The target is a tautomerase family protein from Hyphomicrobiales.

Target sequence: MPLIEVHVIENVFDRAQKEQIIEKLTDAMVSVEGENMRGVTWVKISEVASGEWGIGGQPLTTEAIKELAAGKHVA

Starting minibinder: NNLSLGNLLMRLTKSKEGYTFLIVKERGSDRVTIVIFNPKGFLIAAVSMYVTKRQRRALAKPAAAIVGIESEELVERMLKLIDELFEEDQ

All structures and binding effects described here are computed predictions, not measurements.

## Position 49

The binder's Met49, on a strand, rests against the target's Ile4 and Met29. True or false: with phenylalanine in place of Met49, predicted binding is weaker than in the starting design?

True, it is weaker. The ring touches the same residues, but the binder's Ala58 loses the target's Met29. A rigid ring may fit here less well than flexible methionine. The starting design remains the current lead.

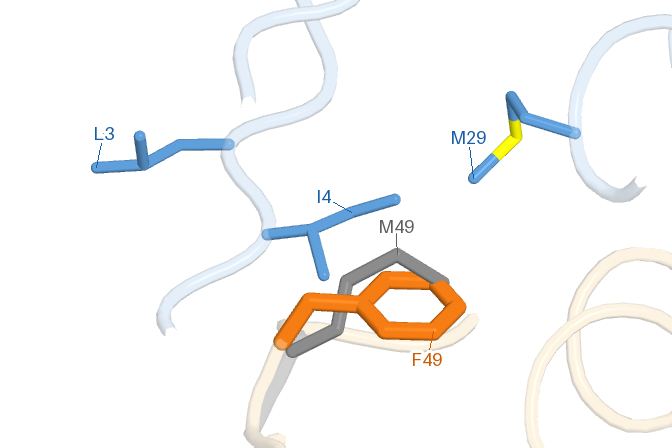
Phenylalanine (orange) in place of Met49 (gray), with the target's Leu3, Ile4 and Met29 (blue). Each close-up shows one of several predicted models, with close polar atoms joined by dashes; the text counts only contacts that most of the models share.

## Position 57

Arg57, on the binder's first helix, leans on the target's Val32. Does asparagine in place of Arg57 diminish predicted binding?

Yes, it does. Asparagine only grazes Val32, probably because it lacks the long hydrocarbon stem with which arginine covers a nonpolar neighbor.

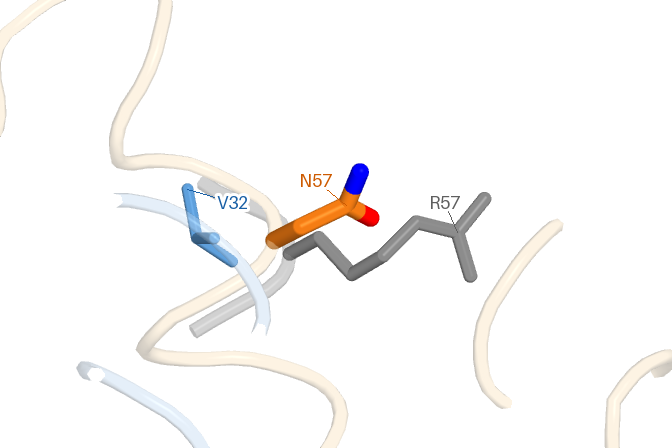
Asparagine in place of Arg57, beside the target's Val32.

## Position 43

The binder's loop residue Leu43 nestles against the target's Ile9, Trp53 and Leu60. Would skipping valine in place of Leu43 mean missing a better binder?

Yes, it is predicted to bind better and becomes the current lead. Valine keeps the same partners, while the binder's Val47 takes over from Ile66 in touching the target's Leu25. A compact hydrophobic side chain may let the adjoining strand settle more comfortably.

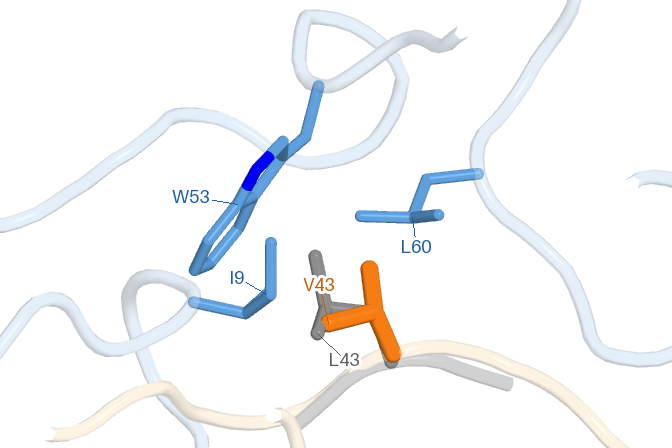
Valine in place of Leu43, with the target's Ile9, Trp53 and Leu60.

## Position 45

Ala45, on the binder's pairing strand, faces the target's Val8 and Phe13. Is serine in place of Ala45 better, worse or a tie?

Much worse, by prediction. Serine hydrogen-bonds to the backbone of the target's His7 but gives up both nonpolar contacts, and its neighbors lose the target's Val12 and Leu25. This hydrophobic spot seems to tolerate a hydroxyl poorly.

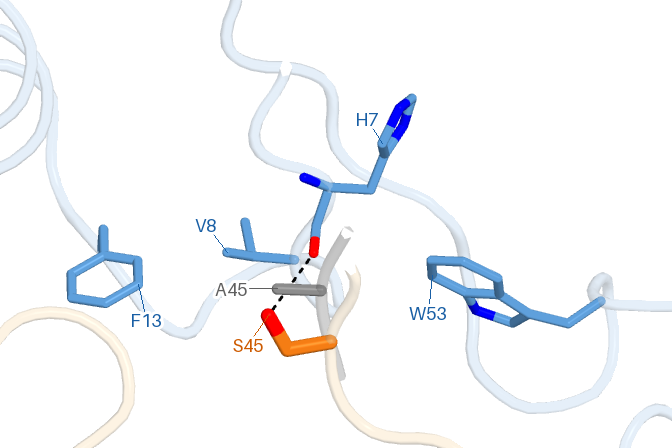
Serine in place of Ala45, with the target's His7, Val8, Phe13 and Trp53.

## Position 48

The binder's Ser48 pairs backbone to backbone with the target's Glu5. Would tyrosine in place of Ser48 hurt binding?

Yes, it is predicted to hurt. The pairing survives and the ring lies against the target's Glu5 and His7, but the binder's Arg31 loses its salt bridge to Glu5. The ring probably crowds it out.

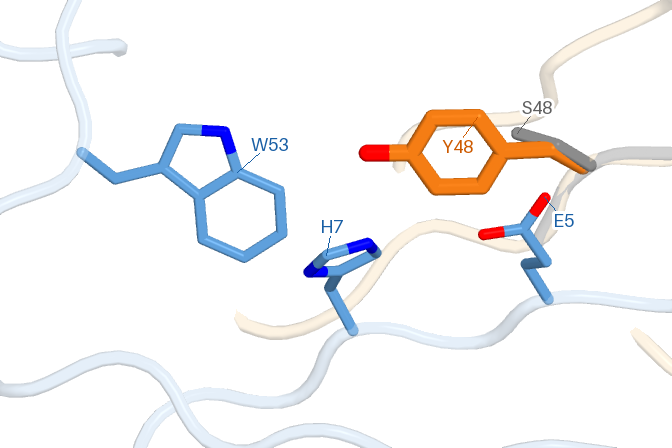
Tyrosine in place of Ser48, with the target's Glu5, His7 and Trp53.

## Positions 41, 46 and 54

The binder's Gly41, Ala46 and Arg54 hydrogen-bond to the target backbone at Thr62, His7 and Val32, respectively, and Ala46 also touches the target's Trp53. What happens with arginine in place of Gly41, aspartate in place of Ala46 and phenylalanine in place of Arg54?

Predicted binding falls sharply, and no reliable bound arrangement emerges. Crowding at the glycine or a charge beside Trp53 could contribute, but the mutations cannot be judged separately.

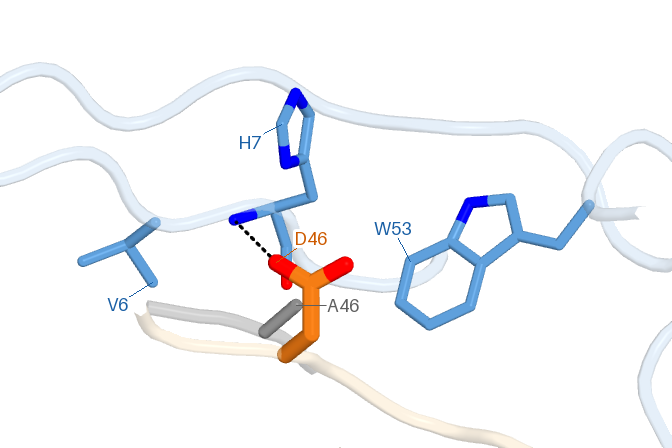
Aspartate in place of Ala46, with the target's Val6, His7 and Trp53.

## Positions 31, 48 and 49

The binder's Arg31 and Ser48 engage the target's Glu5, while Met49 touches the target's Ile4 and Met29. True or false: threonine in place of Arg31, aspartate in place of Ser48 and valine in place of Met49 together weaken predicted binding?

True, and by a lot. The salt bridge disappears, aspartate puts a negative charge near Glu5, and valine falls short of Met29. Repulsion and lost packing may both matter.

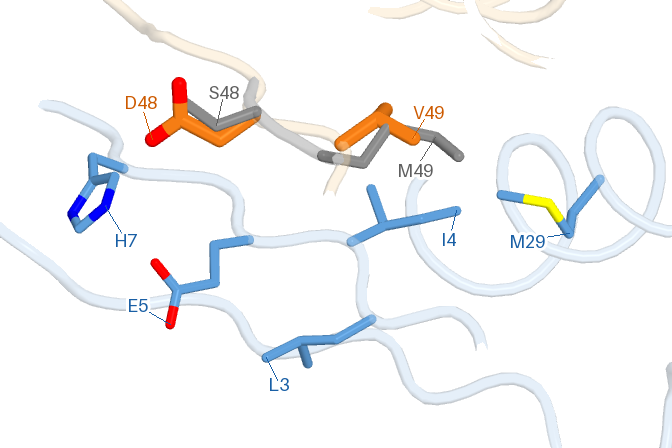
Aspartate in place of Ser48 and valine in place of Met49, with the target's Leu3, Ile4, Glu5, His7 and Met29.

## Position 46

The binder's Ala46 pairs with the backbone of the target's His7 and touches its Trp53. Is predicted binding diminished with serine in place of Ala46?

No, it is enhanced, and this variant becomes the current lead. Serine keeps both interactions. Elsewhere, the binder's Pro62 gains the target's Lys24, while contacts with the target's Ile9 and Met29 are lost. These shifts do not clearly explain the gain.

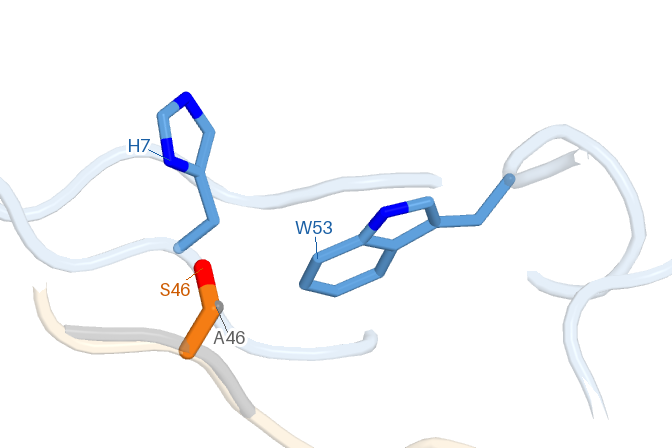
Serine in place of Ala46, with the target's His7 and Trp53.

## Positions 31, 44 and 59

In the binder, Arg31 forms the salt bridge, Ile44 pairs with the target's Ile9 and touches its Val12, and Leu59 brushes the target's Ile4 and Leu25. Would passing over asparagine in place of Arg31, valine in place of Ile44 and phenylalanine in place of Leu59 forfeit a better binder?

No, predicted binding declines. Valine preserves isoleucine's contacts, but neither other newcomer steadily touches the target. The missing salt bridge is a plausible cause, though it is not tested alone.

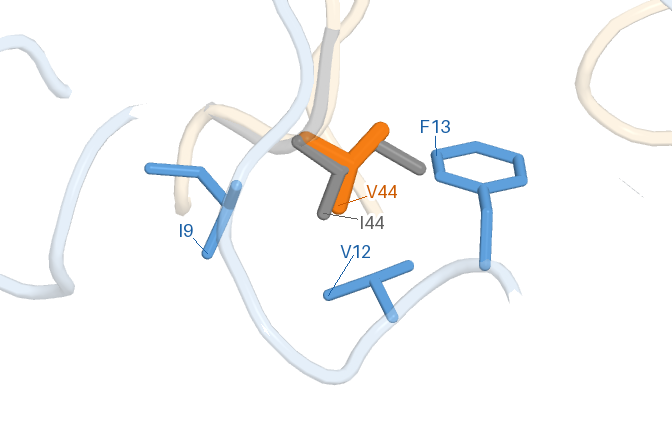
Valine in place of Ile44, with the target's Ile9, Val12 and Phe13.

## Positions 22, 43 and 47

The binder's Leu22 meets the target's Ile65, Val43 its Trp53 and Leu60, and Val47 its Leu25. Is a variant with valine in place of Leu22, arginine in place of Val43 and tyrosine in place of Val47 better, worse or level?

Far worse in the prediction, with no dependable model of the complex. Shortening one hydrophobic side chain, charging another and enlarging a third could each disrupt packing.

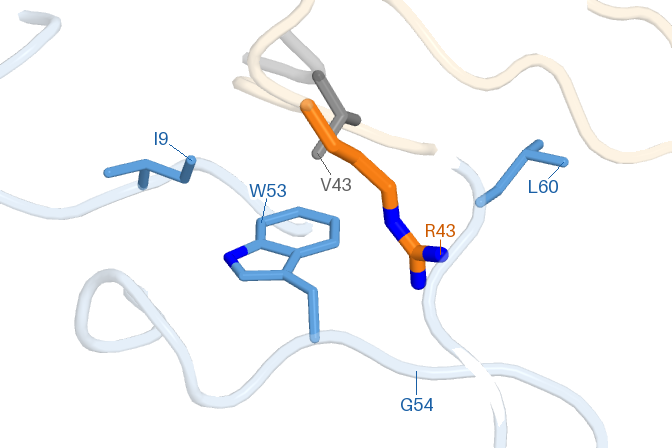
Arginine in place of Val43, with the target's Ile9, Trp53, Gly54 and Leu60.

## Positions 31, 37 and 58

The binder's Arg31 holds the target's Glu5, Phe37 covers its Leu60, Thr61 and Thr62, and Ala58 skims its Ala28, Met29 and Val32. Would histidine in place of Arg31, with tryptophan in place of both Phe37 and Ala58, hurt binding?

Yes, the predicted loss is large. Both tryptophans add packing and hydrogen bonds, but histidine hardly reaches Glu5, and the binder's Thr20 and Gly41 let go of Thr62. The big rings may displace more useful interactions than they create.

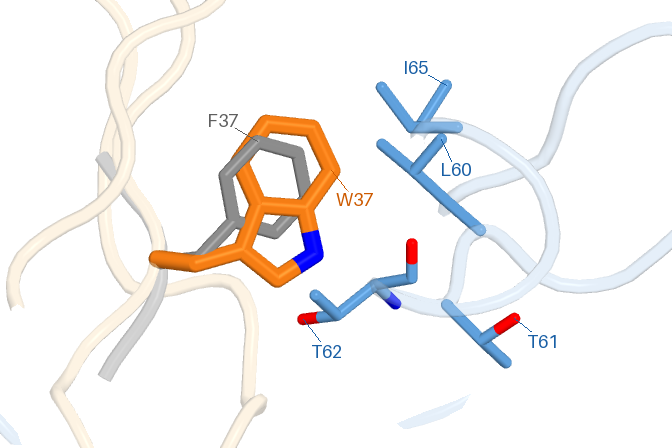
Tryptophan in place of Phe37, with the target's Leu60, Thr61, Thr62 and Ile65.

## Positions 12, 48 and 59

The binder's Leu12 lightly touches the target's Lys66, Ser48 pairs with its Glu5, and Leu59 grazes its Ile4 and Leu25. What happens with phenylalanine in place of Leu12, arginine in place of Ser48 and methionine in place of Leu59?

Binding is expected to drop steeply. Arginine keeps the backbone pairing without forming a salt bridge, and the other replacements make no lasting target contact. Such small changes leave the size of the loss unexplained.

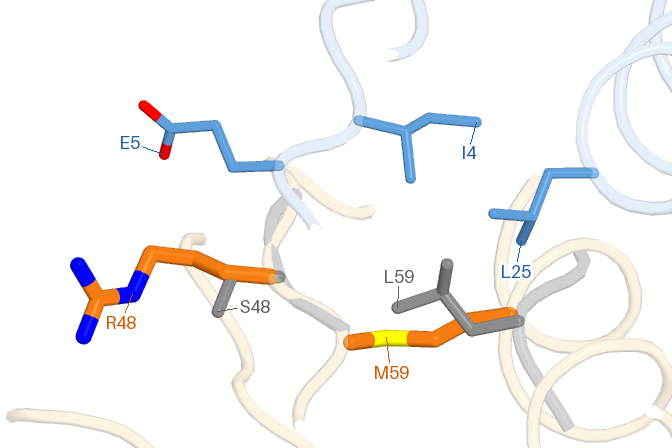
Arginine in place of Ser48 and methionine in place of Leu59, with the target's Ile4, Glu5 and Leu25.

## Positions 42, 62 and 78

The binder's Phe42 touches the target's Thr61, Pro62 meets its Lys24, Leu25 and Ala28, and Met78 has no stable target contact. True or false: asparagine in place of Phe42, alanine in place of Pro62 and glutamate in place of Met78 together loosen predicted binding?

False, it tightens, and all three mutations enter the current lead. Asparagine only brushes Thr61, alanine keeps just Leu25, and glutamate stays out of the interface. However, the binder's Val43, Arg57 and Ala58 regain the target's Ile9, Val32 and Met29, respectively. Removing proline may relax the helix, but no single mutation can be credited.

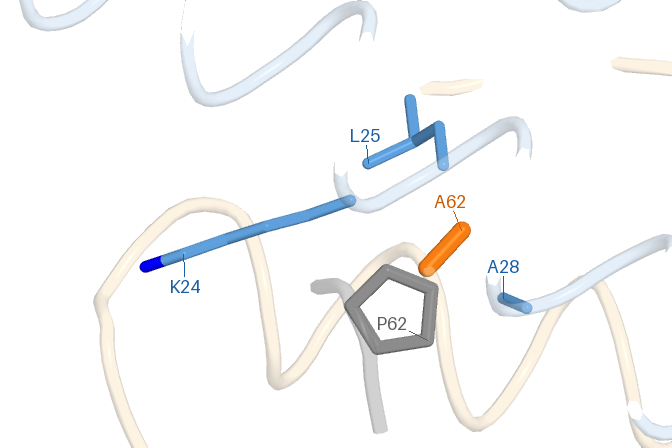
Alanine in place of Pro62, with the target's Lys24, Leu25 and Ala28.

## Positions 37, 41 and 55

The binder's Phe37 and Gly41 hold the target around Thr62, while Gln55 touches the target's Met29 and hydrogen-bonds to its Glu33. Do asparagine in place of Phe37, tyrosine in place of Gly41 and phenylalanine in place of Gln55 diminish predicted binding?

Yes, greatly. Phenylalanine additionally reaches the target's Pro2 and Met37 but cannot keep the hydrogen bond. Asparagine and tyrosine both contact the target's Ile65 instead of Thr62, suggesting that this end of the interface slips.

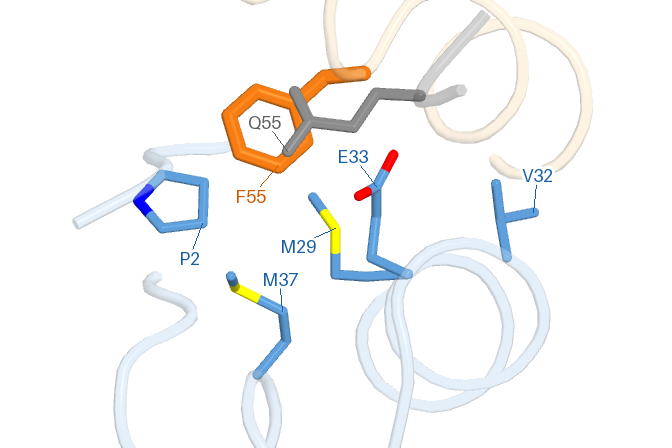
Phenylalanine in place of Gln55, with the target's Pro2, Met29, Val32, Glu33 and Met37.

## Position 41

The binder's Gly41 sits in a loop, backbone-bonded to the target's Thr62. Would leaving out leucine in place of Gly41 mean overlooking a better binder?

No, predicted binding is far weaker. Leucine touches Thr62 but loses the hydrogen bond, and the binder's Leu5, Thr20 and Leu22 come away from the target's helix there. Glycine probably permits a close approach that bulky side chains block, which fits the earlier variants carrying arginine or tyrosine here.

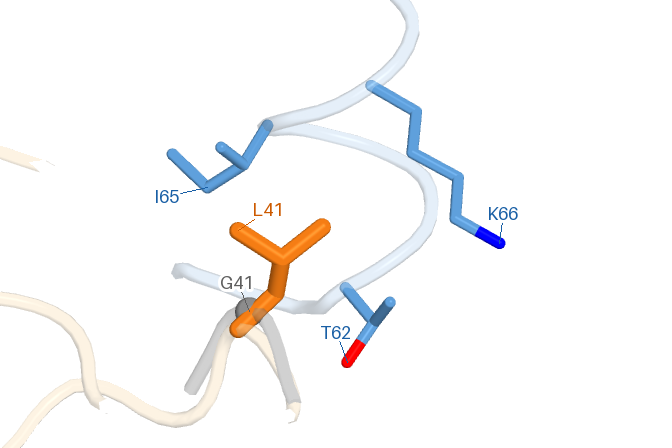
Leucine in place of Gly41, with the target's Thr62, Ile65 and Lys66.

## Position 55

The binder's Gln55 lies against the target's Met29 and Glu33, hydrogen-bonding to the latter. Is asparagine in place of Gln55 better, worse or a tie?

A predicted tie, so glutamine stays. The shorter amide loses Met29 but keeps its bond to Glu33, suggesting that the Met29 contact is dispensable at this position.

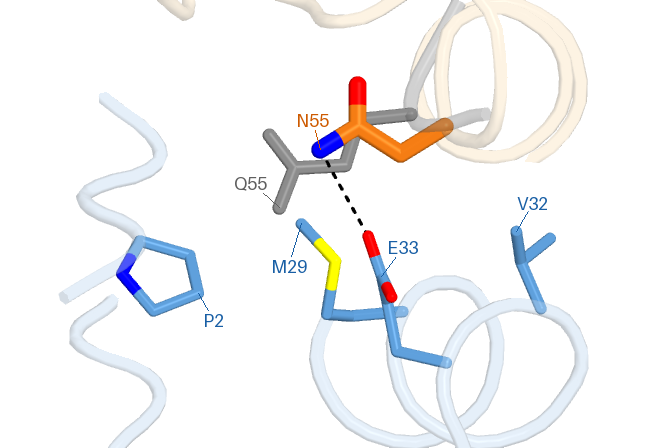
Asparagine in place of Gln55, with the target's Pro2, Met29, Val32 and Glu33.

## What the predictions favor

The best design carries Asn42, Val43, Ser46, Ala62 and Glu78. It has a confidently modelled interface and is predicted to bind far better than the starting design.

Final sequence: NNLSLGNLLMRLTKSKEGYTFLIVKERGSDRVTIVIFNPKGNVIASVSMYVTKRQRRALAKAAAAIVGIESEELVERELKLIDELFEEDQ

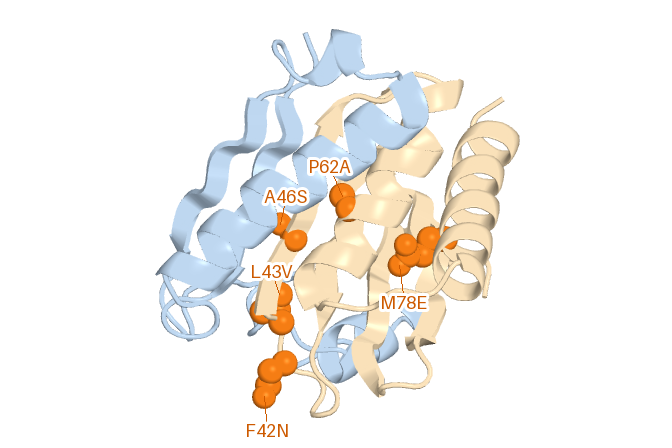
The final complex, with the target pale blue, the binder pale orange and side chains that differ from the start as orange spheres.

The predictions favor a binder strand whose residues 44, 46 and 48 pair with the backbone of the target's Ile9, His7 and Glu5. Along it, the binder does best with compact valine at 43, nonpolar alanine at 45, small serines at 46 and 48, and flexible methionine at 49.

On one flank, the binder's Gly41 and Phe37 hold the target around Thr62. On the other, a binder helix covers the target's Leu25, Met29 and Val32, using a long side chain at 57 and alanines at 58 and 62, while an amide at 55 bonds to the target's Glu33. The binder's Arg31 seems worth keeping opposite the target's Glu5, although it is only ever replaced alongside other mutations.

The predictions argue against bulk at binder positions 41 and 48, a hydroxyl at 45, a phenyl ring at 49, a short polar residue at 57, and added contacts that cost an existing backbone hydrogen bond or salt bridge.